# A minibinder on the strand surface of a fimbrial chaperone

The binder covers a stretch of strands and adjoining loops on a fimbrial chaperone from Pseudomonadota, a largely nonpolar surface with charged residues at its edges. All structures and binding effects here come from computation, not measurement.

Target: MNSLMLSHILFRSSRIKTFLASLFAACSLQSHAATFTLENPTIIFNETDQRVAFNVKNDGESPMLLISKLEDLGEDKLSQRFLIAPPIARIDPGQSQQINFSLKKGAKLEHEYMLKASFEGVSQTGRGSLVMPVRQEIGFLVQAGAIPVSKTPWDNLKLSVKDKQLTLSNPSAHVIRLAPSVKLLPTNKMVALAHAYLMPGESRTVEIDDATDKIEIVPLSRYGLVLPAVTMPVQH

Starting binder, 84 residues: PSLLERLERALKVAFGLENDSDFSDDALLNRSIVKIILEFAEDEIDKGEKTDDEIIALIASSASAVDPDIDQDEFKDFVNSLAN

The binder's second helix lies across target Leu65, Ile67, Ile88 and Leu130, and its third covers target Pro86 to Arg90. Each variant is built on, and compared with, the baseline, meaning the best design so far.

## The helices over Leu130 and the target's proline pair

The Ser32Leu and Ser61Pro variant shows greatly reduced predicted binding. In the baseline, binder Ser32 hydrogen-bonds to the backbone of target Gly128 and rests on Leu130, while binder Ser61 grazes Pro86 and Pro87. The variant has no reliable placement. Leucine removes a hydroxyl and proline tends to disrupt a helix, so either could be responsible.

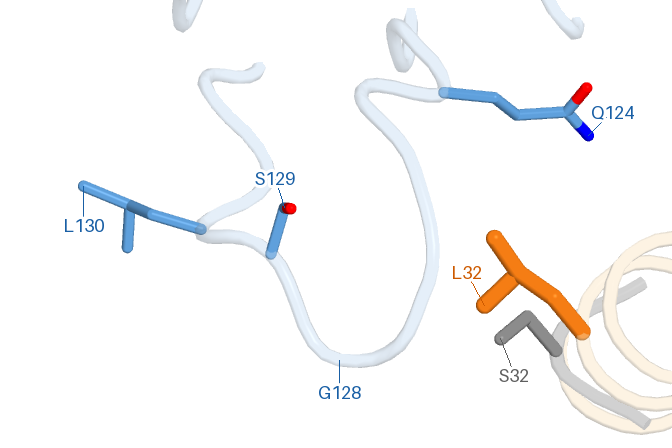
Ser32Leu beside target Gln124, Gly128, Ser129 and Leu130, with the old side chain gray, the new one orange and target residues blue. Only one of the repeated predictions is pictured each time, with dashes for its possible hydrogen bonds; the text goes by what most predictions agree on, which may be fewer bonds.

With Ser32Ala and Ala65Pro, the binder is predicted to be far looser than the baseline. Binder Ala65 sits against target Pro86 and Ala89, and no dependable complex emerges once it is replaced. Again a lost hydroxyl and a helical proline arrive together, and their effects cannot be separated.

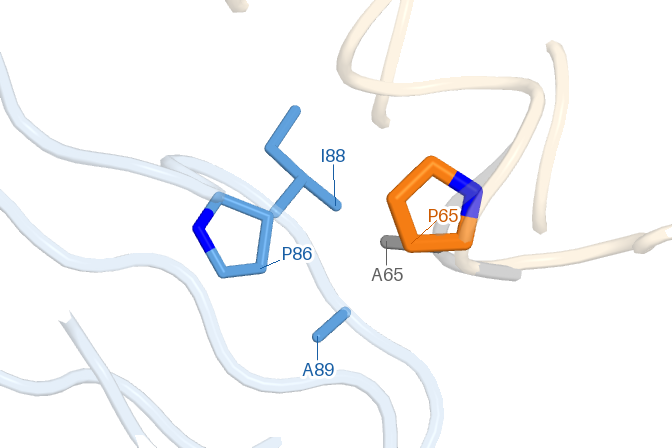
Ala65Pro with target Pro86, Ile88 and Ala89.

## The second helix and its ends

If Glu39Asp and Phe40Tyr are engineered in, the target is expected to find a tighter partner. Binder position 39 has no lasting contact either way. The ring at 40 stays on target Pro87 and Ile88 but leaves Lys69 as the binder shifts. These contacts do not explain the gain. Both replacements enter the baseline.

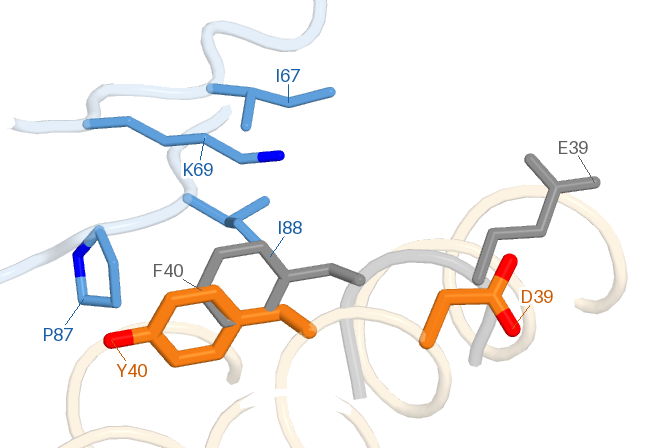
Phe40Tyr and Glu39Asp with target Ile67, Lys69, Pro87 and Ile88.

For the Leu28Gln and Lys47Tyr variant, predicted affinity improves. Neither original residue holds the target steadily. Now binder Gln28 brushes Gly128, and Tyr47 forms a backbone hydrogen bond to target Gln80. As the binder resettles, its Lys50 bonds to the backbone of Gln80 and Phe82, and its Leu58 moves from Pro87 to Ala85. The added polar anchoring plausibly helps, though neither replacement can be credited alone. Both are carried forward.

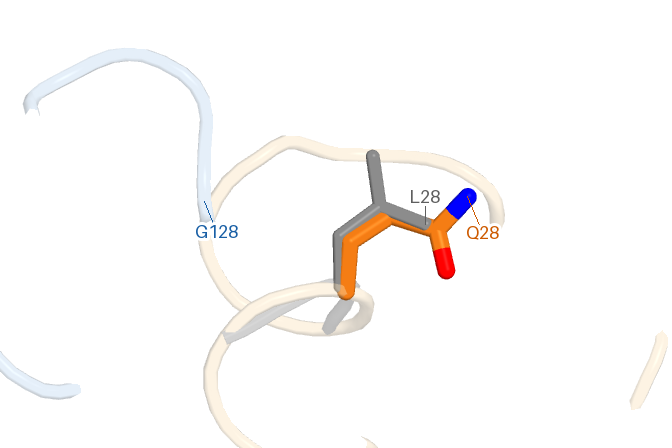
Leu28Gln near target Gly128, with the old binder laid onto the new pose.

## The surface from Leu83 to Arg90

If we introduce Asp26Ser and Leu58Phe, we see much looser computed binding. Binder Asp26 has no stable contact, whereas Leu58 lies on target Ala85. The variant cannot be placed with confidence. A rigid ring at 58 may fit poorly, although Asp26Ser could contribute.

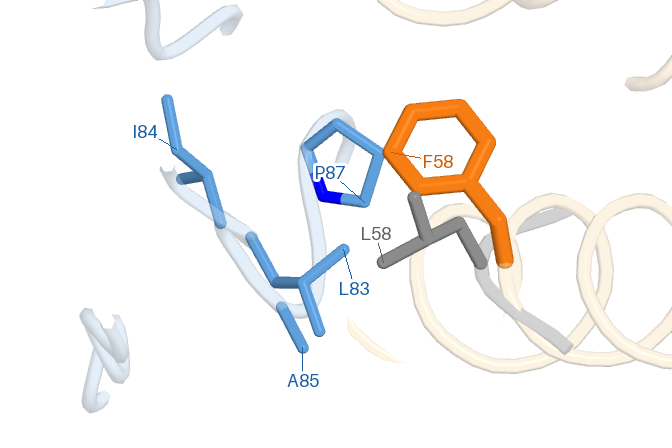
Leu58Phe with target Leu83, Ile84, Ala85 and Pro87, the variant laid onto the earlier design's pose.

The way I see it, Ser32Gly with Ile37Phe is a large loss for predicted binding. Binder position 32 nearly lets go of target Leu130, while Phe37 remains on Ile88. The shifted binder gains contacts, including a salt bridge from its Asp43 to target Lys69, but loses the hydrogen bonds made by its Glu49 and Lys50. Glycine may loosen the helix, or the larger ring may push it out of position.

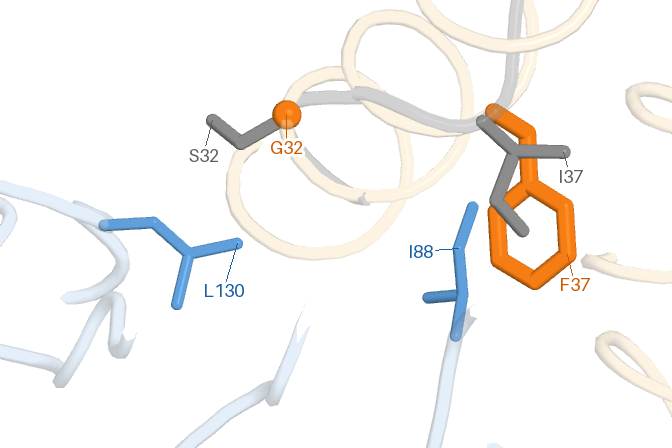
Ile37Phe and Ser32Gly with target Ile88 and Leu130, the old binder laid onto the new pose.

The Val66Arg variant shows sharply reduced binding in the prediction. Binder Val66 rests on target Ala89 and makes a backbone hydrogen bond to Arg90, and with arginine the placement becomes uncertain. This single replacement suggests that a long, positive side chain is ill suited to a spot beside the target's own arginine.

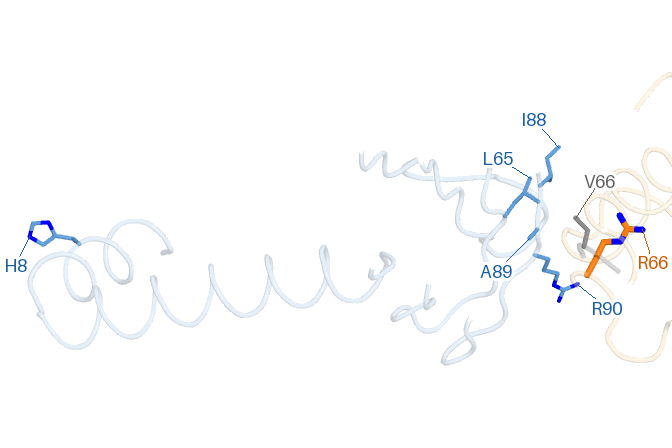
Val66Arg with target His8, Leu65, Ile88, Ala89 and Arg90.

Evaluating Tyr47Ile with Ser62Glu gives a binder modelled as far looser than the baseline. Binder Tyr47 bonds to target Gln80, and Ser62 nestles against Pro87 and Ile88, hydrogen-bonding to the Ile88 backbone. No convincing complex remains. Glutamate probably brings too much bulk and charge to that close fit, but Tyr47Ile may share the blame.

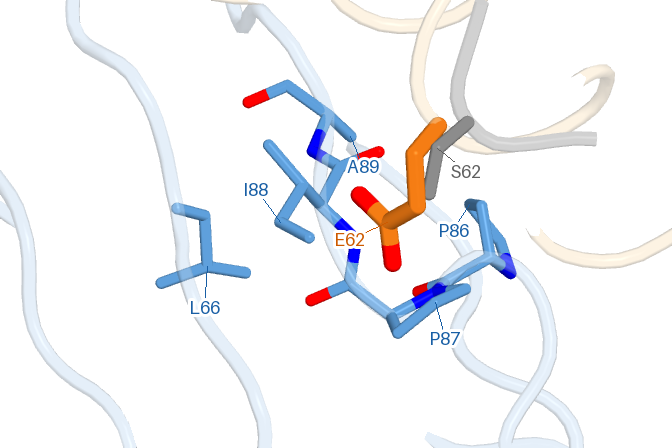
Ser62Glu with target Leu66, Pro86, Pro87, Ile88 and Ala89, the variant laid onto the earlier design's pose.

Engineering in Glu18Phe and Leu58Phe is expected to give the target a much looser partner. Binder position 18, in a loop, has no steady contact before or after. Phe58 extends the contact from target Ala85 to Leu83 and Pro87, but the binder shifts. Despite new contacts elsewhere, its Tyr40 loses Ile88, Asp25 loses Arg127 and Leu29 loses Gln124. Both Phe58 variants fare badly, which points toward the ring without isolating it.

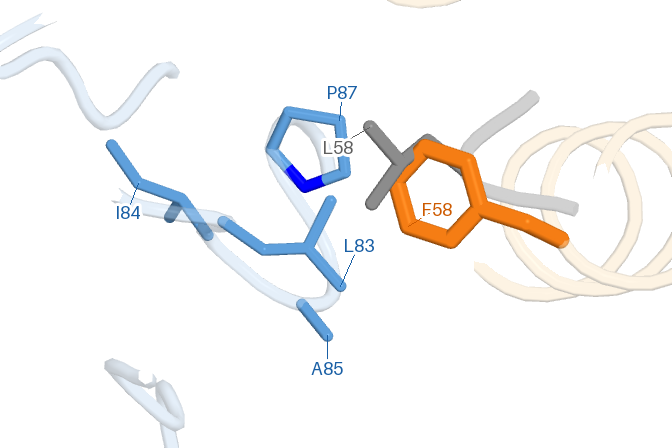
Leu58Phe against target Leu83, Ile84, Ala85 and Pro87.

## Either side of target Pro87

For the Tyr40Gln variant, computed affinity declines steeply. Binder Tyr40 covers target Pro87 and Ile88, whereas glutamine only skims the target's Glu39 in a different binding arrangement. A flexible amide evidently cannot replace a broad ring on this nonpolar patch.

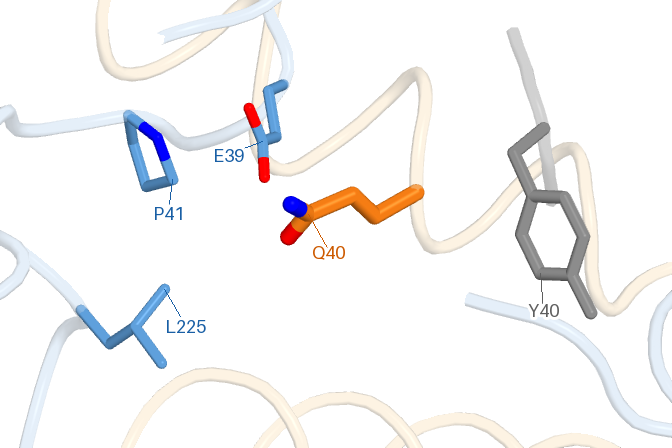
Tyr40Gln with target Glu39, Pro41 and Leu225, the old binder laid onto the new pose.

Introducing Leu58Met gives tighter predicted binding. Where leucine lies on target Ala85, methionine reaches Leu83, Ile84 and Pro87. The binder adjusts, bringing its Tyr40 onto Lys69 and its Glu54 onto Leu83. Phenylalanine also broadens this contact, so methionine's advantage is probably a flexible chain that follows the surface without displacing Tyr40 from Ile88. Met58 joins the baseline.

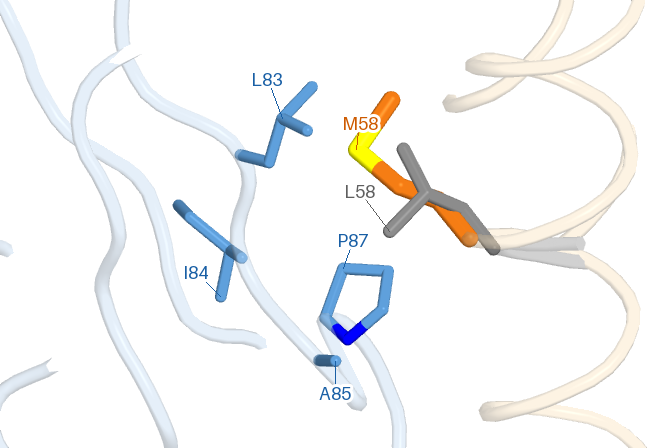
Leu58Met with target Leu83, Ile84, Ala85 and Pro87.

## Along the second helix, from target Leu130 to Gln80

I read Asp26Glu with Ser32Asn as a non-event for predicted binding. Binder position 26 stays free of steady contacts, and Asn32, like serine in this baseline, only grazes target Leu130 despite a shift in pose. Serine is apparently dispensable here at this stage. The baseline is unchanged.

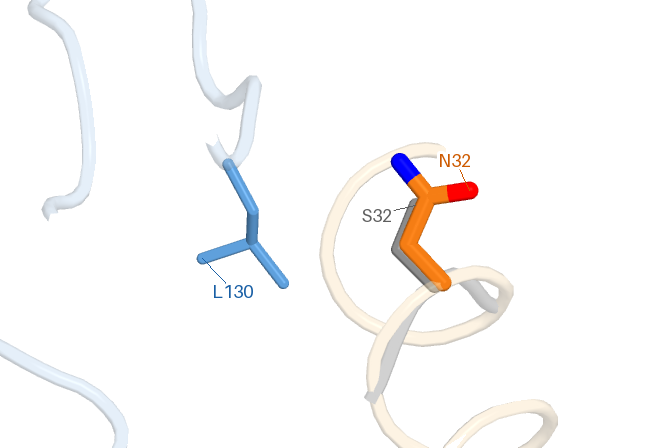
Ser32Asn beside target Leu130.

The Tyr40Pro and Asp43Thr variant shows heavily reduced modelled binding. Binder Tyr40 spans target Lys69, Pro87 and Ile88, while Asp43 lightly touches Lys69. The variant finds no trustworthy placement. Proline is the likelier cause, since it both removes the aromatic ring and strains the helix.

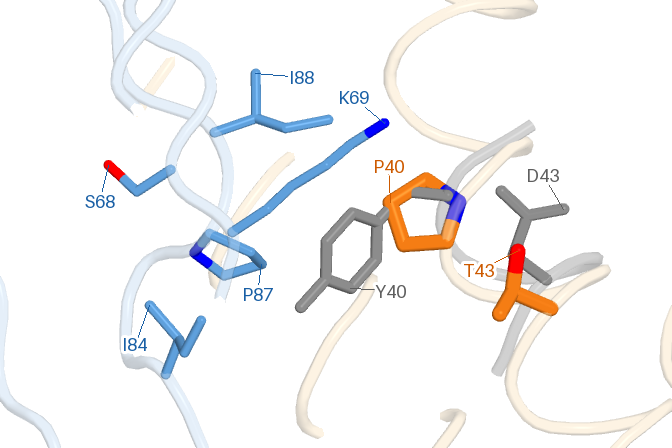
Tyr40Pro and Asp43Thr with target Ser68, Lys69, Ile84, Pro87 and Ile88.

With Tyr47Lys and Val79Ala, the binder is predicted to be about as tight as the baseline. Lysine leans on target Gln80 as tyrosine does, and binder position 79 has no regular contact either way. Binder Ser62 loses its packing on Pro87 without evident cost. Position 47 thus seems not to need a ring. Neither replacement is kept.

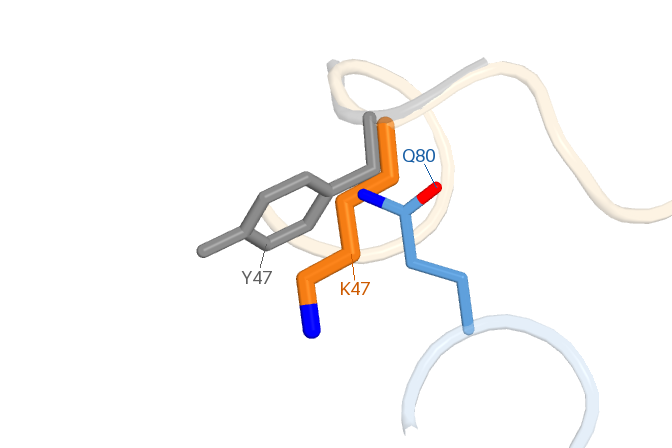
Tyr47Lys beside target Gln80.

If Tyr40Phe and Glu54Asp are engineered in, the target is expected to find an essentially unchanged partner. Binder Phe40 covers the same Lys69, Pro87 and Ile88, and Asp54 keeps both the Leu83 contact and the salt bridge to target Lys104. Binder Glu49 loses its bond to Lys104, and Ser62 its packing on Pro87. The ring and the negative charge appear to matter more than the hydroxyl or chain length. The baseline stands.

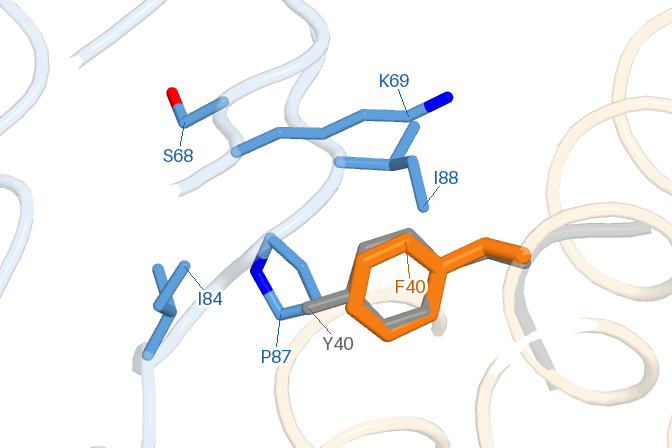
Tyr40Phe with target Ser68, Lys69, Ile84, Pro87 and Ile88.

## What this surface asks of a binder

The best design carries Leu28Gln, Glu39Asp, Phe40Tyr, Lys47Tyr and Leu58Met. It is predicted to bind far better than the starting binder, with a confidently modelled interface.

Final binder: PSLLERLERALKVAFGLENDSDFSDDAQLNRSIVKIILDYAEDEIDYGEKTDDEIIAMIASSASAVDPDIDQDEFKDFVNSLAN

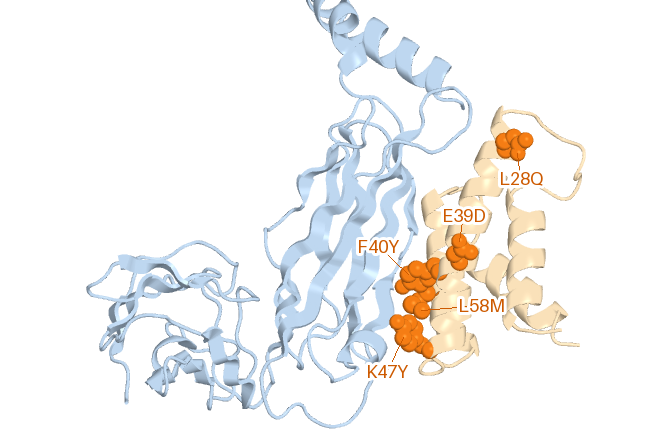
The whole final complex, with the target pale blue, the binder pale orange and side chains that differ from the start as orange spheres.

The predictions favor a nonpolar center on target Pro87 and Ile88, with an aromatic ring at binder position 40 and flexible methionine at 58. Binder Leu29, Ile33, Ile36 and Ile37 extend the hydrophobic cover across Leu130, Leu65, Ile67 and Ile88. Compact residues at binder 61, 62, 65 and 66 let the third helix lie close along target Ala85 to Arg90.

At the rim, the favored design has an acidic residue at binder 54 facing target Lys104, and binder Lys50 bonding to the backbone of Gln80 and Phe82. Binder position 47 accepts tyrosine or lysine, and 32 accepts serine or asparagine.

The predictions argue most directly against glutamine at binder 40 and arginine at 66. Paired replacements also caution against proline in the contacting helices, glycine at 32, phenylalanine at 37 or 58, and glutamate at 62.